The target is a hemerythrin-like domain-containing protein from Janibacter, or possibly one domain of it.

Target sequence: MMLALHAAFRRDLGHLARAAEGLTRRPERRAAVVRGWVAFRDELHHHHTVEDTSLWPAVRRRTSACADAEVLEAMEWEHGIVDPLVEVVDASLSAPAGAGPLDGSDLAAAVDELHQQLSHHLRHEEQDALPLALRVLTAEDWHASSATARKTKGLRTIPDFLPWLTDGRTAEESASTLALFPGPLLALNGRFFEPRYRRQDRWL

The site is a mostly helical surface on which nonpolar side chains lie among arginines. A 70-residue minibinder meets it with an N-terminal loop and two helices.

Starting binder sequence: SNSDYLDYEEQEEFFKEAIEDTEARKRRVIEEMGHGSGEARAILAEIDEILSMLYTFLAEAQAEIAAAAQ

All structures and effects on binding are a prediction model's presumably reasonable estimates, and none is measured. Each variant is built on and compared with the incumbent, the best design so far.

## Variant 1

D4→P replaces a binder loop aspartate that grazes target R150 and L180. If tested, it should come out ahead of the starting design, and it becomes the incumbent. The proline only brushes target L180, but binder L6 gains contact with target L185, and binder E17 forms a salt bridge with target R156. Proline may help by restricting the loop's flexibility.

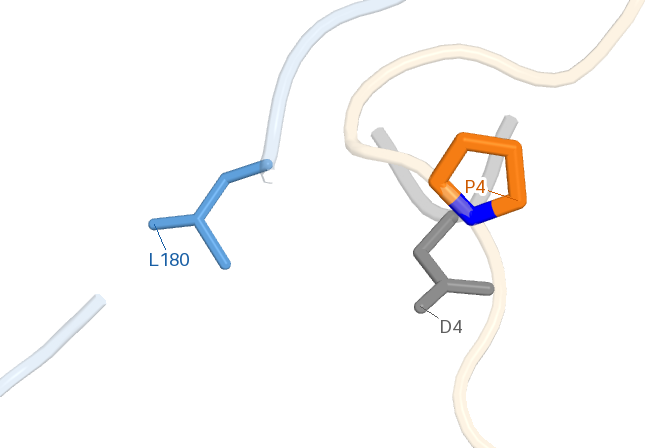
D4→P is shown with target L180, with the old side chain gray, the new one orange and target residues blue. Here and below, any dashes link polar atoms that lie close in one sampled model; the text counts only contacts that most of the models share.

## Variant 2

S1→L + F14→V alters the binder's free N-terminus and a helix 1 ring lying against target L155, I158, P159 and L185. The predicted change in binding is a large decrease. No reliable complex emerges. Valine is probably too small for this hydrophobic patch, although its effect is not isolated.

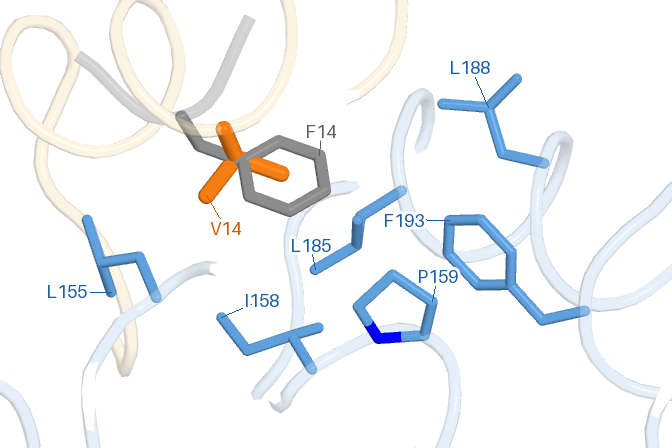
F14→V is shown with target L155, I158, P159, L185, L188 and F193.

## Variant 3

In N2→Y + Y5→W + E49→L, the asparagine has no stable partner. The loop tyrosine contacts target M1, R150, I158, F161 and F181, while the helix 2 glutamate pairs with target R191 and touches F192. Binding is predicted to be greatly diminished. Tryptophan keeps the tyrosine's contacts and adds target K153, but the R191 salt bridge disappears, and binder E17 and E20 lose interactions with target R156. The larger ring may shift the binder.

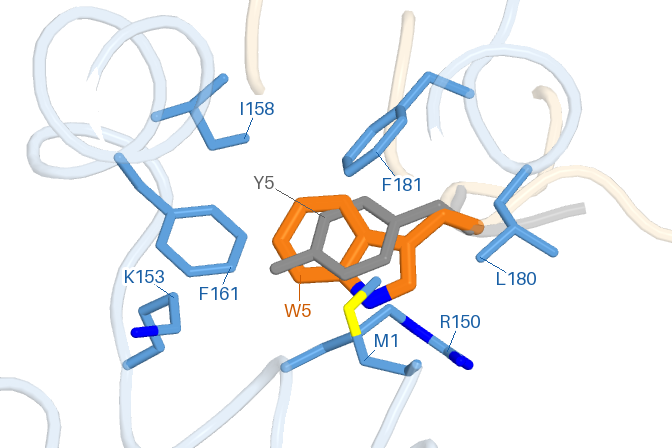
Y5→W is shown with target M1, R150, K153, I158, F161, L180 and F181.

## Variant 4

L6→V + E46→L changes a loop leucine resting on target I158 and L185 and a helix 2 glutamate skimming target F192. Modelled with the target, the variant is seemingly a much weaker binder. Its placement is uncertain. One possibility is that the shorter, β-branched valine cannot reach the leucine's partners.

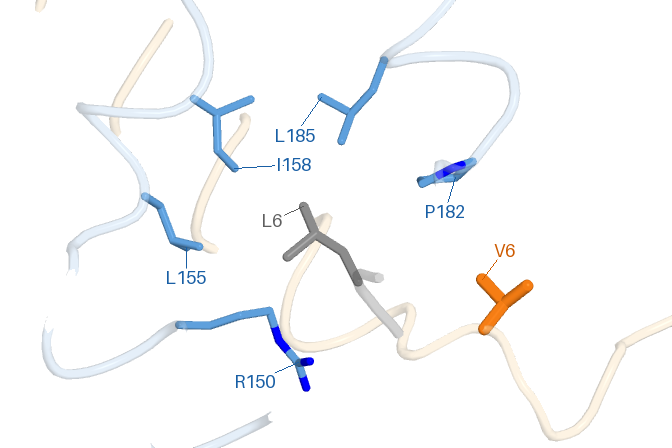
L6→V is overlaid on the incumbent's pose beside target R150, L155, I158, P182 and L185.

## Variant 5

S1→Y + E10→Q + E13→L replaces the free terminal serine and two helix 1 glutamates, E10 paired with target R150 and E13 touching target L155. After these substitutions, the predicted affinity is lower. Binder Y1 finds no partner and L13 keeps the existing contact, while Q10 only grazes target R150 and L155. The lost salt bridge is the likeliest cause.

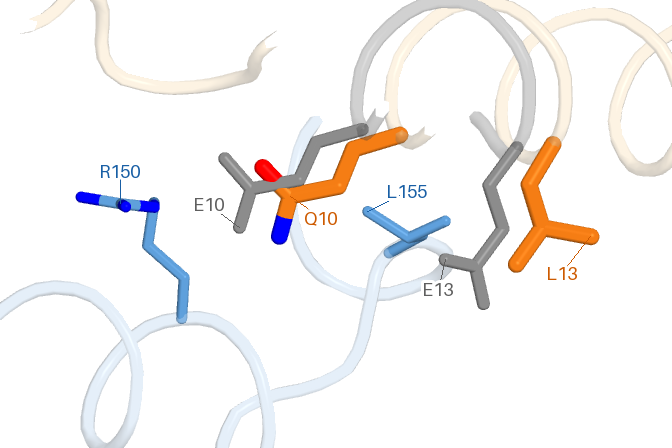
E10→Q + E13→L is shown with target R150 and L155.

## Variant 6

F15→R + E49→R replaces a helix 1 ring touching target P184 and the glutamate paired with target R191. If tested, it should fall far behind the incumbent. The model finds no dependable binding arrangement. Plausibly, one arginine brings charge onto a nonpolar surface and the other repels target R191.

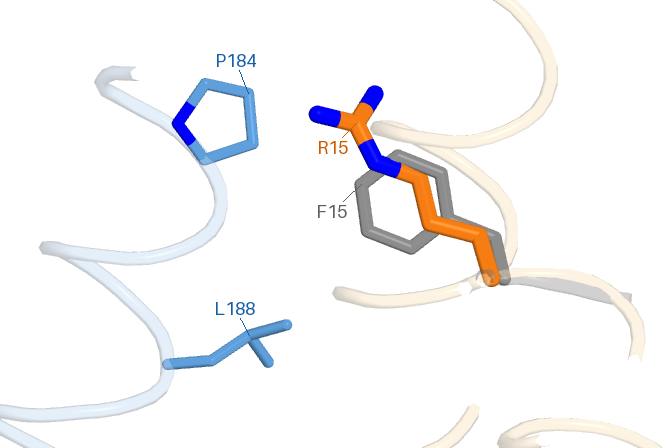
F15→R is overlaid on the incumbent's pose beside target P184 and L188.

## Variant 7

A18→M + M33→D changes two helix 1 residues, neither in regular contact with the target. The computed change in binding is a large increase, and both substitutions are carried forward. Binder M18 reaches target P159 and F193, whereas binder D33 stays off the interface. The long, flexible methionine probably extends the hydrophobic contact, though neither substitution is examined alone.

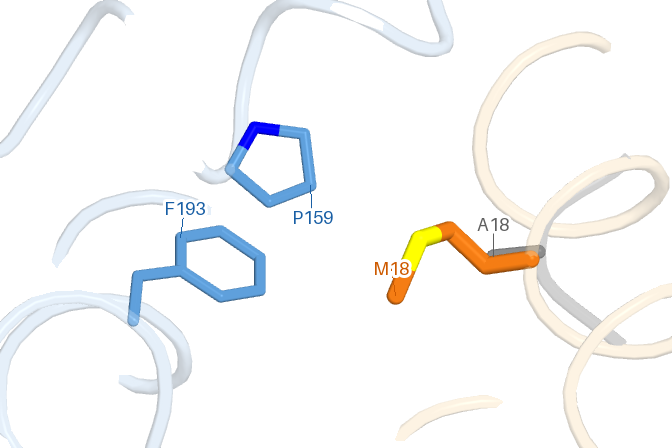
A18→M is shown with target P159 and F193.

## Variant 8

E13→D + F14→M + M53→A affects both helices. Binder E13 touches target L155, binder F14 covers its patch, now including target F193, and binder M53 meets target A187, L188 and F192. Predicted binding is sharply diminished. No trustworthy pose results. Losing the ring and shortening two other side chains may remove too much packing.

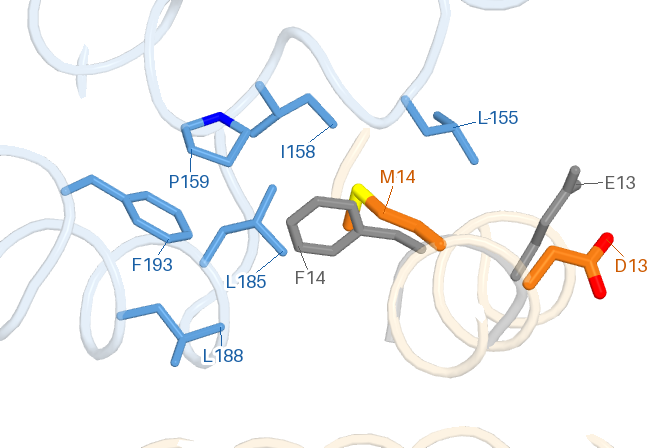
E13→D + F14→M is overlaid on the incumbent's pose beside target L155, I158, P159, L185, L188 and F193.

## Variant 9

E10→Q + E17→R replaces helix 1 glutamates that form salt bridges with target R150 and R156, respectively. In the modelled complex, the variant appears to bind far more weakly. Binder Q10 makes only glancing contact, and binder R17 puts positive charge beside target R156, which also loses its bridge to binder E20 and its packing with D21. Lost attraction and added repulsion probably combine.

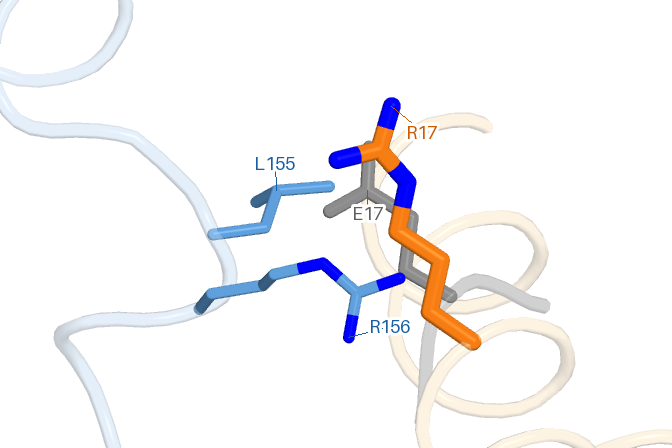
E17→R is shown with target L155 and R156.

## Variant 10

F14→D + E49→S removes the ring on the patch around target I158 and the glutamate paired with target R191. The expected affinity is then much lower. The binder cannot be placed with confidence. Burying aspartate's charge among nonpolar residues is likely to be costly.

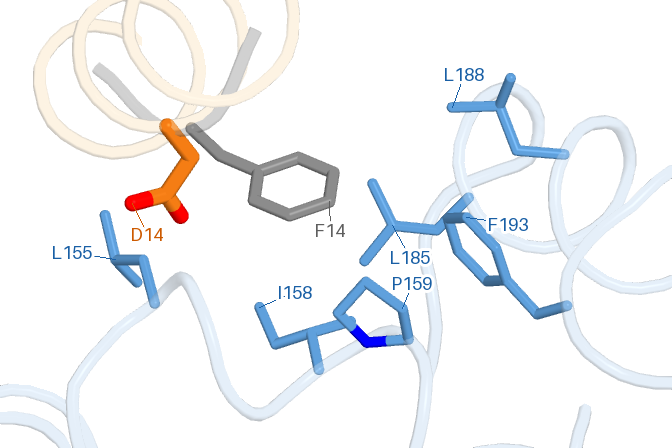
F14→D is overlaid on the incumbent's pose beside target L155, I158, P159, L185, L188 and F193.

## Variant 11

In P4→Y + E46→W + F57→L, the proline currently touches target P182, the glutamate target F192, and the helix 2 phenylalanine target P184, A187 and L188. In a test, the variant should trail the incumbent by a wide margin. Binder W46 keeps its neighbour, but Y4 loses target P182 and L57 loses target A187. Binder Y5, E10 and F15 also shed packing contacts. A looser loop and a smaller side chain at position 57 may both contribute.

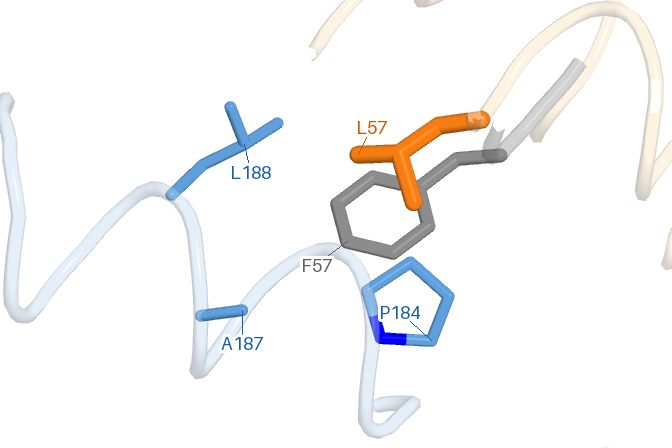
F57→L is shown with target P184, A187 and L188.

## Variant 12

L6→F enlarges the loop residue lying on target I158 and L185. The predicted effect is a large decrease in binding. The ring adds target R150, L155 and P182, but binder Y5 loses target I158 and F161, and binder F14 loses target P159. The extra bulk seems to displace its neighbours, so new contacts need not mean a better fit.

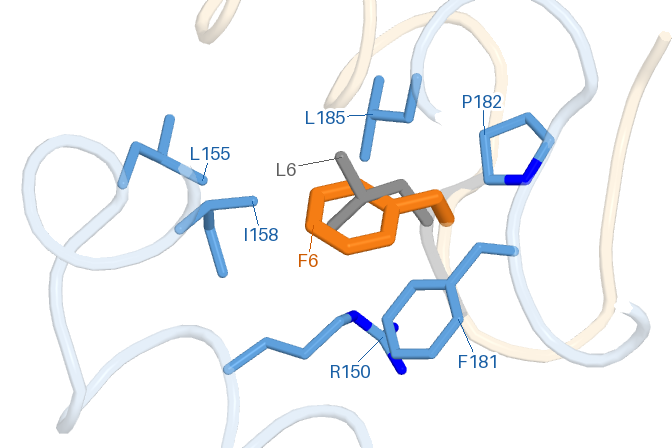
L6→F is shown with target R150, L155, I158, F181, P182 and L185.

## Variant 13

E17→W + E49→I + I50→L replaces the glutamates paired with target R156 and R191, plus a helix 2 isoleucine on target F192. Predicted binding is enhanced, and the variant becomes the incumbent. Binder W17 lies against target R156 and P159, binder I49 and L50 meet target F192, and binder E46 takes over the R191 bridge. Nonpolar packing may outweigh target R156's lost bridges to binder positions 17, 20 and 21, but individual contributions are unresolved.

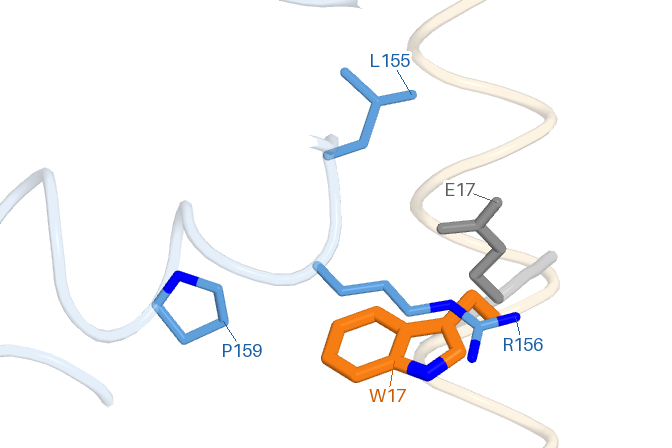
E17→W is shown with target L155, R156 and P159.

## Variant 14

W17→R + E46→D replaces the ring on target R156 and P159 and shortens the acid paired with target R191. Modelled in complex, this is seemingly a weaker binder. Binder D46 keeps the bridge and D21 regains its own, but R17 loses target P159 and sits near target R156. Like-charge repulsion is again a plausible cause.

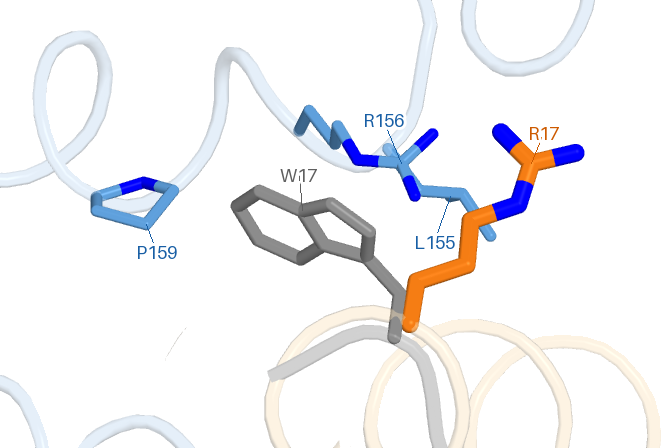
W17→R is shown with target L155, R156 and P159.

## Variant 15

W17→L puts a smaller nonpolar residue in place of the ring on target R156 and P159. The predicted affinity is about the same, so the incumbent stays. Leucine contacts target L155 and R156, and binder E20 and D21 recover their bridges to the latter. These gains may offset the loss of target P159.

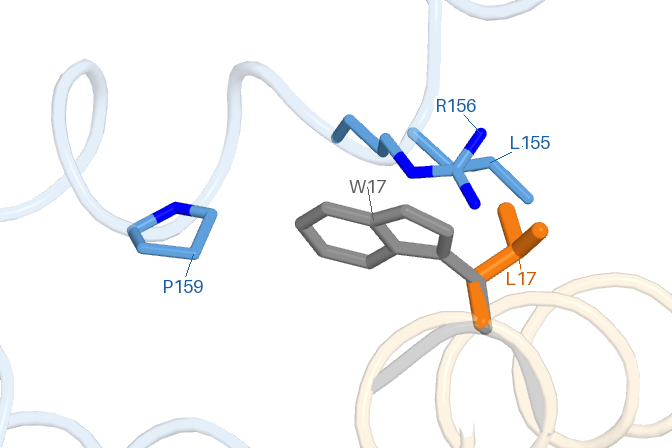
W17→L is shown with target L155, R156 and P159.

## Variant 16

Y5→F + F15→P + M53→F changes the tyrosine beside target M1, R150, I158 and F181, the ring now on target P184, L185 and L188, and the methionine on target A187, L188 and F192. If tested, it should come out behind the incumbent. Binder F5 and F53 keep their predecessors' contacts, while P15 has no lasting partner. Proline probably costs packing and disturbs helix 1.

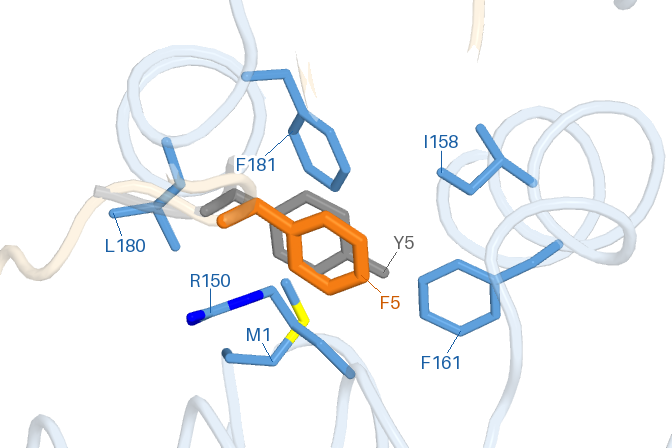
Y5→F is shown with target M1, R150, I158, F161, L180 and F181.

## Variant 17

W17→E + E46→R + M53→F replaces the ring on target R156 and P159, the partner of target R191, and the methionine on target A187, L188 and F192. The computed change in binding is a decrease. Binder E17 bridges to target R156 again, but R46 trades its bridge for a hydrogen bond to target R191's backbone and contact with F192. Binder F53 retains only target F192. Poorer packing and the charge reversal may share responsibility.

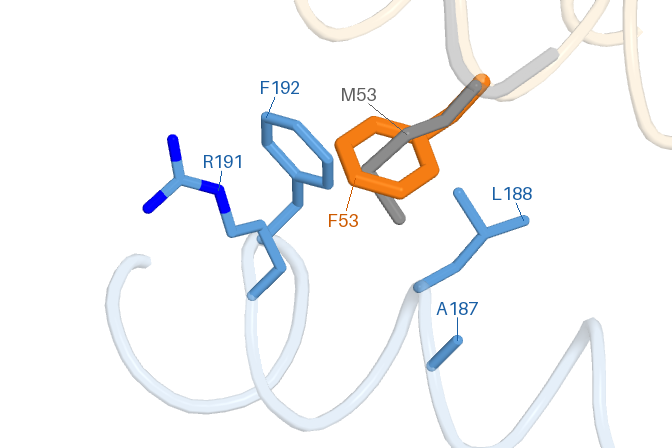
M53→F is shown with target A187, L188, R191 and F192.

## Final design and target preferences

The best design is variant 13, predicted to bind far better than the start. It carries D4→P + E17→W + A18→M + M33→D + E49→I + I50→L.

Final binder sequence: SNSPYLDYEEQEEFFKWMIEDTEARKRRVIEEDGHGSGEARAILAEIDILLSMLYTFLAEAQAEIAAAAQ

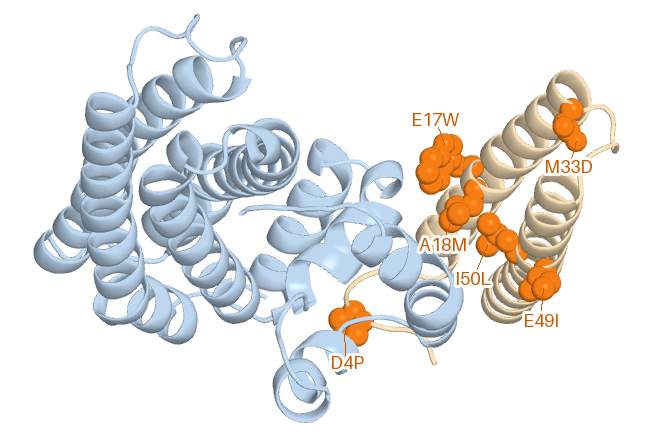
The final complex shows the target in pale blue, the binder in pale orange and side chains differing from the start as orange spheres.

In the binder's loop, the predictions favor proline at 4, a medium-sized leucine at 6, and tyrosine at 5, whose backbone forms hydrogen bonds with target R150 and L180. On helix 1, they favor phenylalanines at 14 and 15 and methionine at 18 over the target's hydrophobic patch, with tryptophan or leucine at 17. On helix 2, nonpolar residues at 49, 50, 53, 54 and 57 cover target P184, A187, L188 and F192. Acids at binder positions 10 and 46 complement target R150 and R191.

The predictions disfavor both valine and phenylalanine at binder position 6, smaller or charged residues at 14, proline or arginine at 15, and positive charge facing target R156 or R191. Most of these preferences are inferred from combined substitutions.